# Side-chain recognition between an antibody Fv and MoaD

The starting design was an antibody Fv modelled against the molybdenum cofactor biosynthesis protein MoaD from Eubacteriales. Residues are numbered sequentially along each chain, without an antibody numbering scheme.

Target: MITVKFFGLISVDYNIRQLHVKEGTVRQVLNEIRHGCPNISEQQLLQVIMFINKQHISGNKRLSVVLKDGDELVLISPSSGG

Starting design: VH: QVQLQESGPGLVKPSETLSLTCTVSGFSVSDNDWHWVRQAPGKGLEWLGVILGGRFALYNTPFTSRLTISVDTSKNQFSLKLSSVTAADTAVYYCARQHGRALDHWGQGTLVTVSS VL: EIVLTQSPDFQSVTPKEKVTITCRASQSINSYLHWYQQKPDQSPKLLIKHATTLQSGIPSRFSGSGSGTDFTLTINSLEAEDAATYYCQQGRSLLPTFGQGTKLEIK

In silico complex, binder last:
């Protein structure tokens, strides 16, 4: 399982601090989050500041990074999607 | 029930580092988002930065090179360090708690004067 | 950056009159607009959250309205204790900005 932690506006608006999600690529994990929390828009998740195991990851290539059992994914949402 | 208290030196010399601490009671510093806001004499409110959940700091653009916000969870405190100060940094400094998207609790404020 | 412009900067007011303060955002902030009251030598106090939601302990003479870019704080029957500076703040992002303030004084 992947531990997903939320900071900022997603955490504030949806009262979510943490989820556990099955292993997969970052894209697959974000899709699982949207399936479980359909009010979170895709745009909002694509705009997050992202850390994987405390390392900041940026750019479109981050969606292809593979997350494995025990990994931590941190999502920081600085603004609302429109 | 929630109380925030700013503390630190009221006088700082130019070019030195301004250092302030906010002591929090009623809530855990790790479970909330905490802001620093300042107000120069006779002026409006200026947002400086936020520390999210006691872990991640975001800074107002003019301050990104000089400002550090940090947390001491054992003392339930968060702190501000502003380096290379000038007279323009003379202000009342407030700490504040974010609830939802607003700042619902503020400290009493502490005046910091930058002077030789 | 989202710029908030308040109007007026200053107003001399008479008790029991209706007072209106406006805040205009440089781009849409939906309803994420908050109002604060700051009395002389005091810290700001949150009055209204999300454009219209009056905070606990705030007198019912205070109300807020608006969405998008144009917002209004109304004091329906001014009391002497309402002499203060009022600030709007956008909460559209984690990086808030404040309006320049509106100072109300008693005539």
């Amino acid at each position: 399982m992947i531990t997903v932690k939320f900071f900022g506006l997603i955490s504030v608006d949806y009262n979510i601090r943490q989820l556990h999600v099955k292993e997969g690529t970052v894209r697959q994990v974000l899709n699982e989050i949207r399936h479980g929390c359909p009010n979170i828009s895709e745009q909002q998740l694509l705009q997050v500041i992202m850390f994987i195991n405390k390392q900041h990851i940026s750019g479109n290539k981050r969606l292809s990074v593979v997350l494995k059992d025990g990994d931590e994914l941190v999502l920081i949402s600085p603004s609302s999607g429109g | 029930q929630v109380q925030l208290q700013e503390s630190g030196p009221g006088l700082v010399k130019p070019s030195e580092t301004l250092s302030l601490t906010c002591t929090v009671s009623g809530f855990s510093v790790s479970d909330n988002d905490w802001h620093w806001v300042r107000q120069a004499p006779g002026k409006g409110l200026e947002w400086l930065g936020v520390i999210l959940g006691g872990r991640f700091a975001l800074y107002n653009t003019p301050f990104t090179s000089r400002l550090t916000i940090s947390v001491d969870t054992s003392k339930n405190q968060f702190s501000l360090k502003l380096s290379s100060v000038t007279a323009a940094d003379t202000a009342v400094y407030y700490c504040a708690r974010q609830h939802g998207r607003a700042l619902d609790h503020w400290g009493q404020g502490t005046l910091v004067t930058v002077s030789s | 950056e989202i710029v908030l412009t308040q109007s007026p900067d200053f107003q001399s007011v008479t008790p029991k009159e209706k007072v209106t303060i406006t805040c205009r955002a440089s781009q849409s902030i939906n309803s994420y607009l908050h109002w604060y009251q700051q009395k002389p030598d005091q810290s700001p106090k949150l009055l209204i959250k999300h454009a219209t939601t009056l905070q606990s302990g705030i007198p019912s003479r205070f109300s807020g309205s608006g969405s998008g870019t144009d917002f209004t704080l109304t004091i329906n029957s001014l009391e002497a204790e309402d002499a203060a500076t009022y600030y709007c703040q956008q909460g559209r992002s984690l990086l808030p900005t404040f309006g320049q303030g509106t100072k109300l004084e008693i005539k």

All structures were computed rather than measured, and each effect on binding was judged from a prediction model's assessment of the interface.

In CDR-H2, heavy Leu52, Arg55 and Phe56 gathered around target Phe7, a strand residue. Heavy Arg101 in CDR-H3 reached the target's helical residues Leu9 and Asp13, while heavy Asp31 in CDR-H1 made a backbone hydrogen bond to target Arg17. In CDR-L3, light Arg92, Ser93 and Leu94 lay along the target loop from Pro78 to Ser80.

Variant 1. Heavy G53R/light R92E came out far ahead of the start in the prediction and became the working design. Where glycine had only grazed target Phe7, heavy Arg53 packed against target Phe7 and Arg17 and hydrogen-bonded to the Phe6 backbone, despite the like charge of Arg17. Light Glu92 lost the backbone hydrogen bond to target Ser80. The new arginine contacts plausibly helped, but the two mutations were not separated.

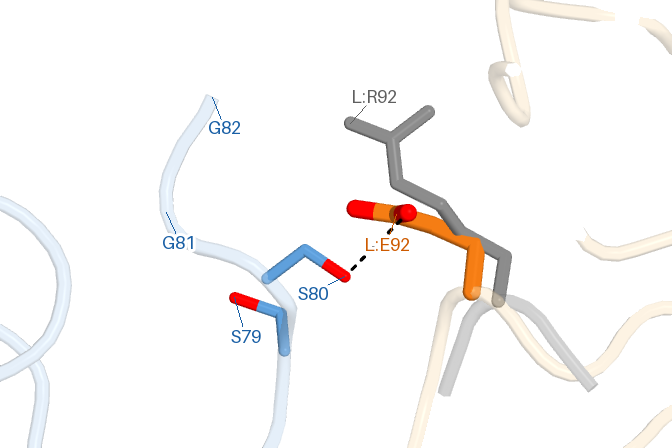
Light R92E beside target Ser79 to Gly82, with the old side chain gray, the new one orange and target residues blue. Each close-up shows one of several predicted models, with close polar atoms joined by dashes; the text follows the consensus of the predictions, so the two can differ.

Variant 2. Heavy F56Y/Q98L fell behind the working design in the prediction. Tyrosine covered the same hydrophobic patch as phenylalanine, formed by target Phe7, Phe51, Val74 and Ile76. In CDR-H3, leucine merely brushed target Val12, as glutamine had. The light chain even gained contacts with target Pro78 and Ser80, so the contacts left the decline unexplained.

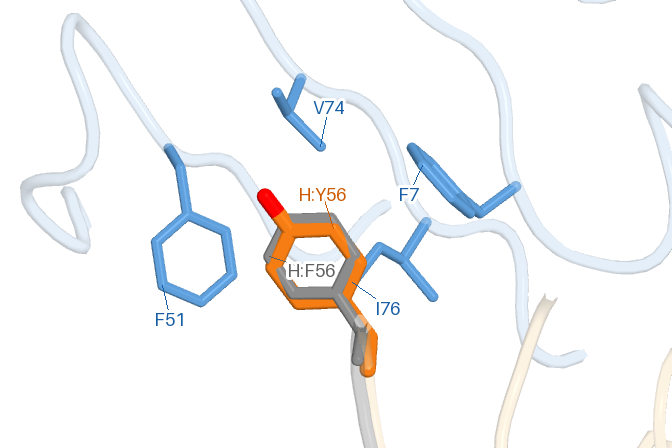
Heavy F56Y with target Phe7, Phe51, Val74 and Ile76.

Variant 3. The prediction put heavy R53Y/light E92N far behind. The complex could not be placed reliably, leaving the new contacts unknown. Losing the hydrogen bond from heavy Arg53 to target Phe6 may have mattered, although the light mutation could also have contributed.

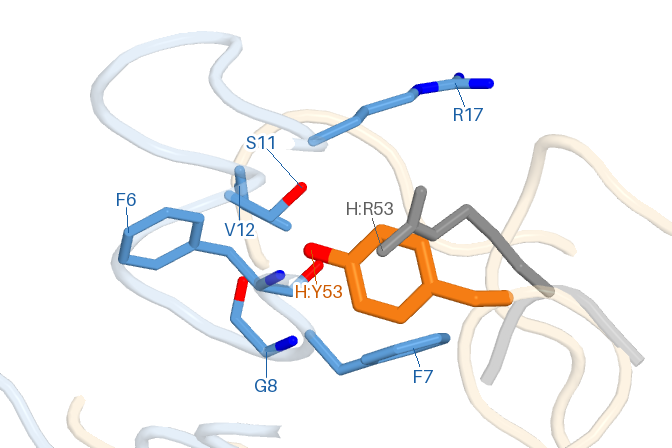
Heavy R53Y laid onto the working design's pose, near target Phe6, Phe7, Ser11 and Arg17.

Variant 4. Heavy R55E/light E92R came out about level in the prediction and was not adopted. Heavy Glu55 still packed against target Phe7, giving up a salt bridge to target Glu72 but escaping the like charge of Lys5. Light Arg92 recovered its backbone bond to target Ser80, and heavy Arg53 gained a hydrogen bond to target Ser11. Either both mutations were neutral or their effects cancelled.

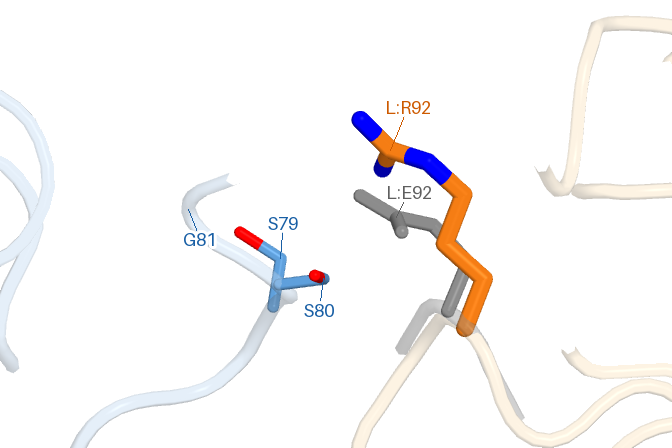
Light E92R beside target Ser79, Ser80 and Gly81.

Variant 5. With heavy D31W/R101Y, the design dropped far behind in the prediction, and no dependable pose emerged. In the working design, heavy Asp31 formed a salt bridge with target Arg17. Heavy Arg101 formed another with target Asp13, besides packing against Leu9 and hydrogen-bonding to Ser80. Neutral aromatics could replace neither charge pair, a likely cost.

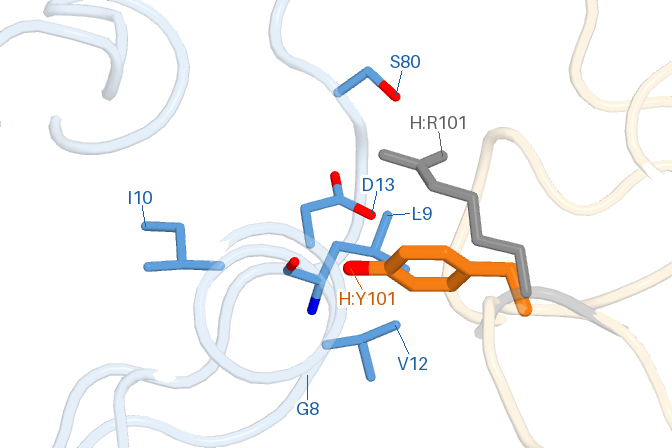
Heavy R101Y laid onto the working design's pose, near target Leu9, Asp13 and Ser80.

Variant 6. Heavy R55T finished far behind in the prediction. Arginine had lain against target Phe7 and paired with Glu72, whereas threonine made no salt bridge and scarcely reached the ring. A short, branched side chain probably left too much of Phe7 uncovered.

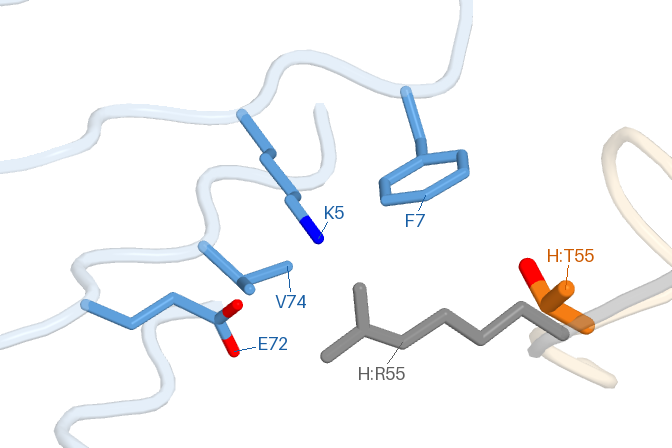
Heavy R55T with target Lys5, Phe7, Glu72 and Val74.

Variant 7. Light Y32T, in CDR-L1, came out far behind in the prediction and gave no reliable pose. The tyrosine had made only glancing contact with target Ser80, too little to explain the loss. Its ring may instead have supported the neighbouring binding loops.

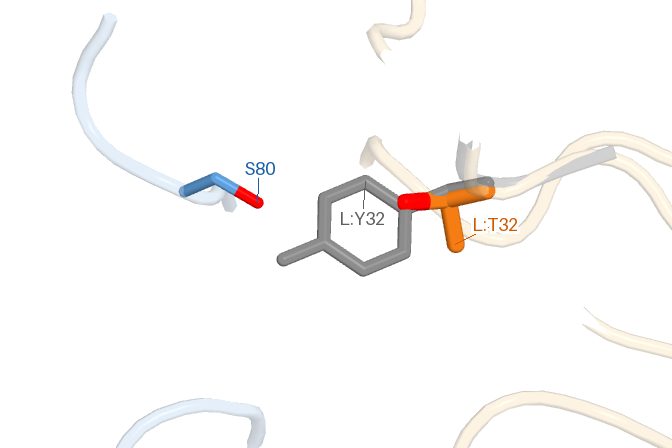
Light Y32T laid onto the working design's pose, near target Ser80.

Variant 8. Light E92F/L94F landed far behind in the prediction, with its placement uncertain. Light Leu94 had nestled against target Gly8, Leu9 and Pro78 and shared a backbone hydrogen bond with Pro78, while light Glu92 had only skimmed the surface. A rigid ring may have fitted the leucine's site poorly, but neither mutation was isolated.

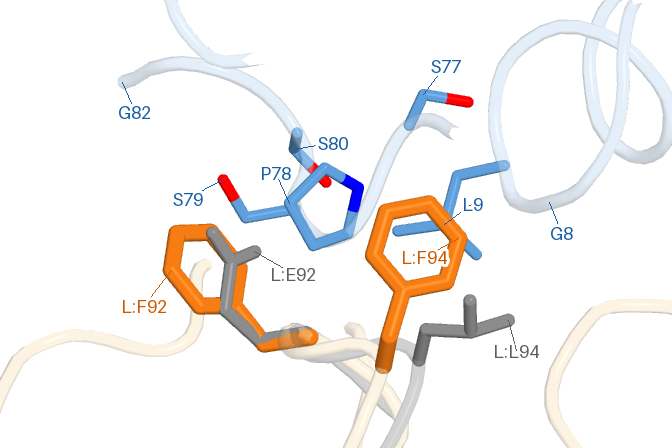
Light E92F/L94F laid onto the working design's pose, near target Gly8, Leu9 and Ser77 to Ser80.

Variant 9. The single mutation light L94Q left the design far behind in the prediction, again without a trustworthy pose. Glutamine is close to leucine in size but polar, which suggested that the site between target Gly8, Leu9 and Pro78 needed a well-fitting hydrophobic group.

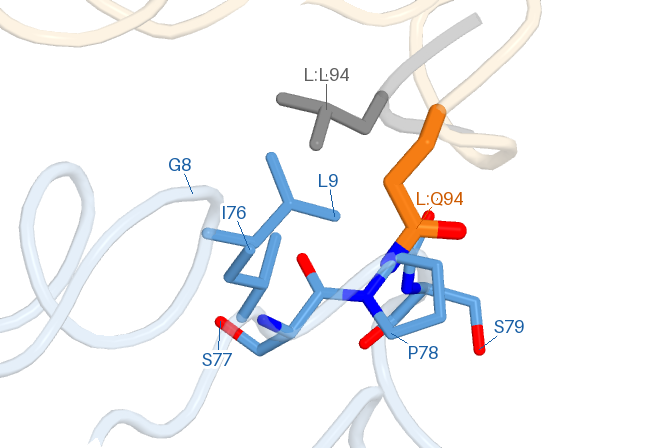
Light L94Q laid onto the working design's pose, near target Gly8, Leu9 and Pro78.

Variant 10. Heavy R55E came out ahead in the prediction and joined the working design. Glutamate kept the packing against target Phe7 that threonine had lost, and removed a positive charge near target Lys5. Heavy Arg53 also gained its bond to target Ser11. These features apparently outweighed the lost salt bridge to target Glu72. Since variant 4 differed only by light Arg92, glutamate seemed preferable there too.

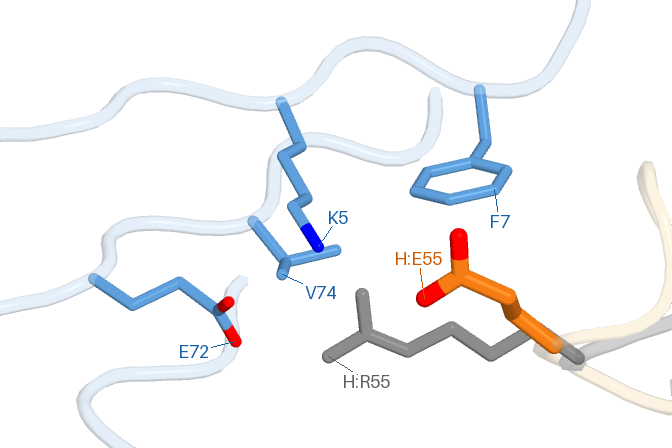
Heavy R55E with target Lys5, Phe7, Glu72 and Val74.

Variant 11. Heavy L52F trailed the new working design in the prediction. Leucine had packed against target Phe7, and phenylalanine extended this contact to Gly8. The added contact did not explain the decline, though the larger ring may have crowded its neighbours.

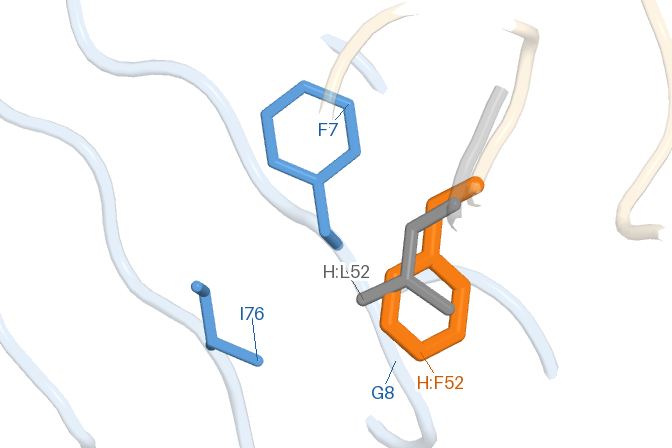
Heavy L52F with target Phe7, Gly8 and Ile76.

Variant 12. The prediction placed light E92T/S93V behind. Light Glu92 by now shared a backbone hydrogen bond with target Ser80, and threonine kept it and added another. Valine, like serine, lay only loosely against target Leu9, Pro78 and Ser79. No lost contact accounted for the result, but two beta-branched residues might have strained the loop.

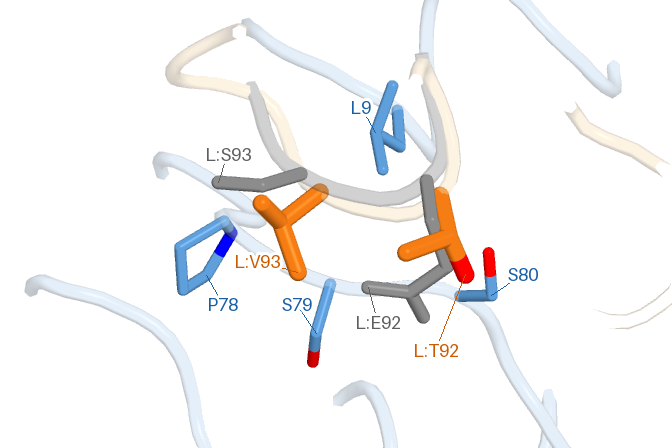
Light E92T/S93V with target Leu9, Pro78, Ser79 and Ser80.

Variant 13. Heavy F56Y/light E92H ran about even in the prediction, and the working design stood. Tyrosine again preserved the contacts with the hydrophobic patch. Histidine hydrogen-bonded to and packed against target Ser80, and light Ser93 gained a bond to the target Pro78 backbone. Tyrosine was thus tolerated in this pairing, though the light-chain gains could have masked a cost.

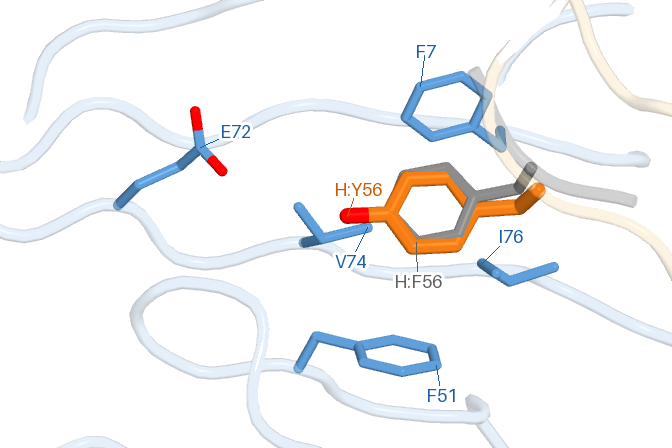
Heavy F56Y with target Phe7, Phe51, Glu72, Val74 and Ile76.

Variant 14. Heavy D31W/R53Y fell far behind in the prediction. Tryptophan hardly met target Arg17, losing the aspartate's salt bridge and backbone hydrogen bond. Tyrosine retained the arginine's packing against target Phe7 and Arg17, but neither hydrogen bond to Phe6 or Ser11. Together, the mutations suggested that aromatic bulk could not replace this polar network.

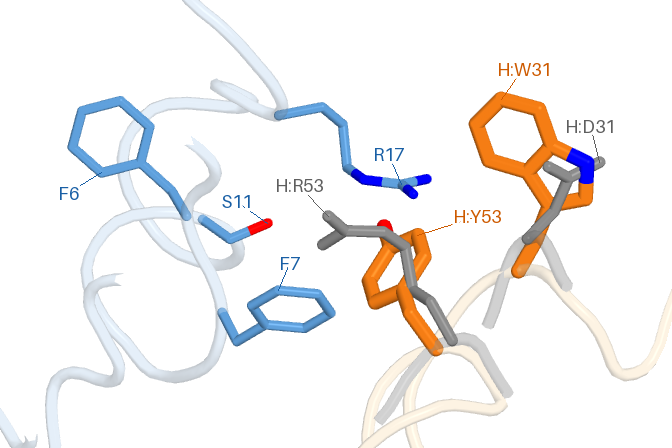
Heavy D31W/R53Y with target Phe6, Phe7, Ser11 and Arg17.

Variant 15. For heavy R53M/light E92A, the predicted result lay far behind. Methionine packed against target Phe7 and Arg17 but lacked arginine's bonds to Phe6 and Ser11, while alanine kept the backbone bond to target Ser80. The visible losses pointed to heavy position 53, although removing the light-chain charge may also have counted.

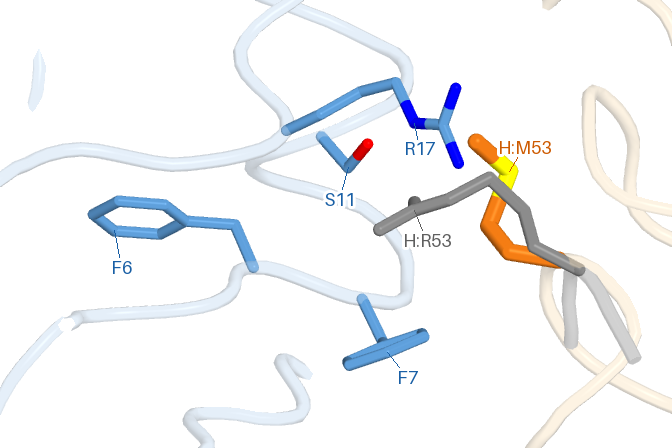
Heavy R53M with target Phe6, Phe7, Ser11 and Arg17.

Variant 16. Heavy F56V/R101N came out far behind in the prediction and could not be positioned with confidence. Valine was probably too small to span the hydrophobic patch, and the shorter, neutral asparagine could not form a salt bridge with target Asp13. Either might have been responsible.

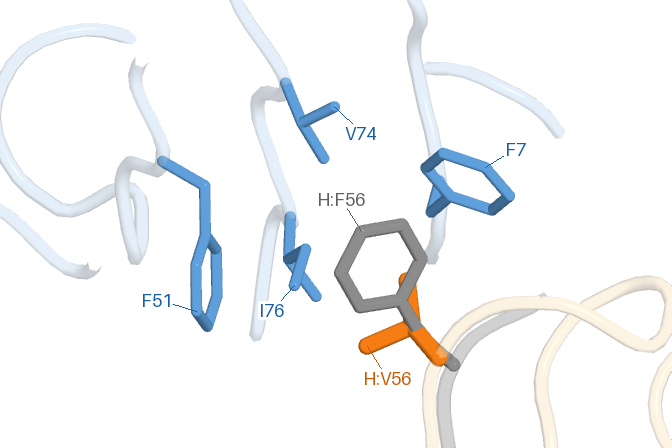
Heavy F56V with target Phe7, Phe51, Val74 and Ile76.

Variant 17. Heavy F56W put the design behind in the prediction. Tryptophan met target Phe7, Phe51, Val74 and Ile76, just as phenylalanine had. The unchanged partners offered no explanation, but the larger indole may have matched the patch's shape less well.

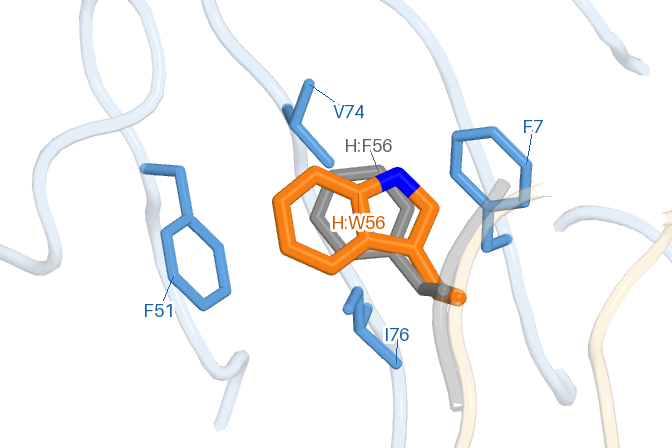
Heavy F56W with target Phe7, Phe51, Val74 and Ile76.

Variant 18. Heavy F56M/light Y32L ranked far behind in the prediction. Methionine held on to target Phe7, Phe51 and Ile76 but lost Val74, and leucine, like tyrosine, only brushed target Ser80. Thinner coverage of the patch may have hurt, as may removal of the light-chain ring, given variant 7.

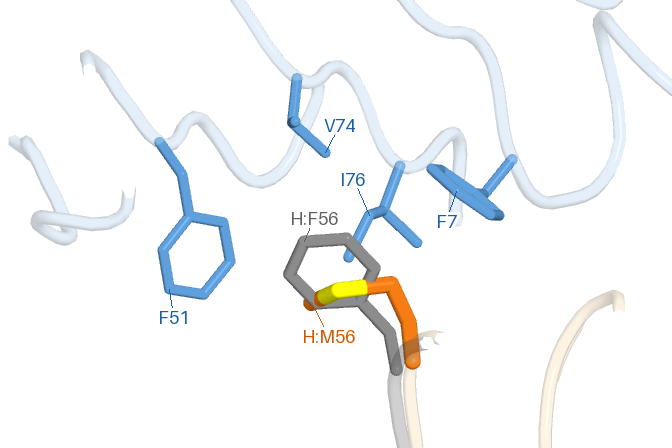
Heavy F56M with target Phe7, Phe51, Val74 and Ile76.

The best design overall was variant 10, carrying heavy G53R/R55E and light R92E. It came out far ahead of the start in the prediction, with a confidently modelled interface.

Final design: VH: QVQLQESGPGLVKPSETLSLTCTVSGFSVSDNDWHWVRQAPGKGLEWLGVILRGEFALYNTPFTSRLTISVDTSKNQFSLKLSSVTAADTAVYYCARQHGRALDHWGQGTLVTVSS VL: EIVLTQSPDFQSVTPKEKVTITCRASQSINSYLHWYQQKPDQSPKLLIKHATTLQSGIPSRFSGSGSGTDFTLTINSLEAEDAATYYCQQGESLLPTFGQGTKLEIK

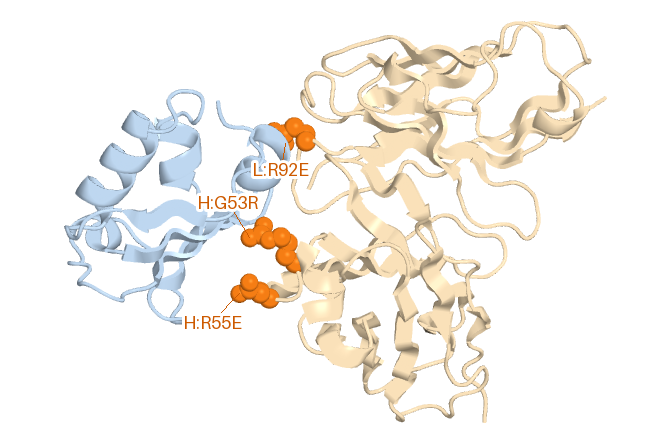
The final complex, with the target pale blue, the binder pale orange and the side chains from heavy G53R/R55E and light R92E as orange spheres.

The predictions favored a closely fitted cluster around target Phe7: leucine at heavy 52, phenylalanine at heavy 56, and a side chain at heavy 55 long enough to reach the ring, preferably glutamate. Light Leu94 supplied a second hydrophobic anchor against target Gly8, Leu9 and Pro78. Around these, the favored design had heavy Arg53 hydrogen-bonding to target Phe6 and Ser11, heavy Asp31 paired with target Arg17, heavy Arg101 paired with target Asp13, and light Glu92 beside target Ser80. The evidence for these polar positions came only from combined mutations.

The predictions argued against replacing that polar network with aromatic or nonpolar groups, shortening heavy 55 to threonine, making light 94 polar, or placing phenylalanine at heavy 52 or tryptophan at heavy 56. They also favored keeping light Tyr32, despite how little of the target it touched.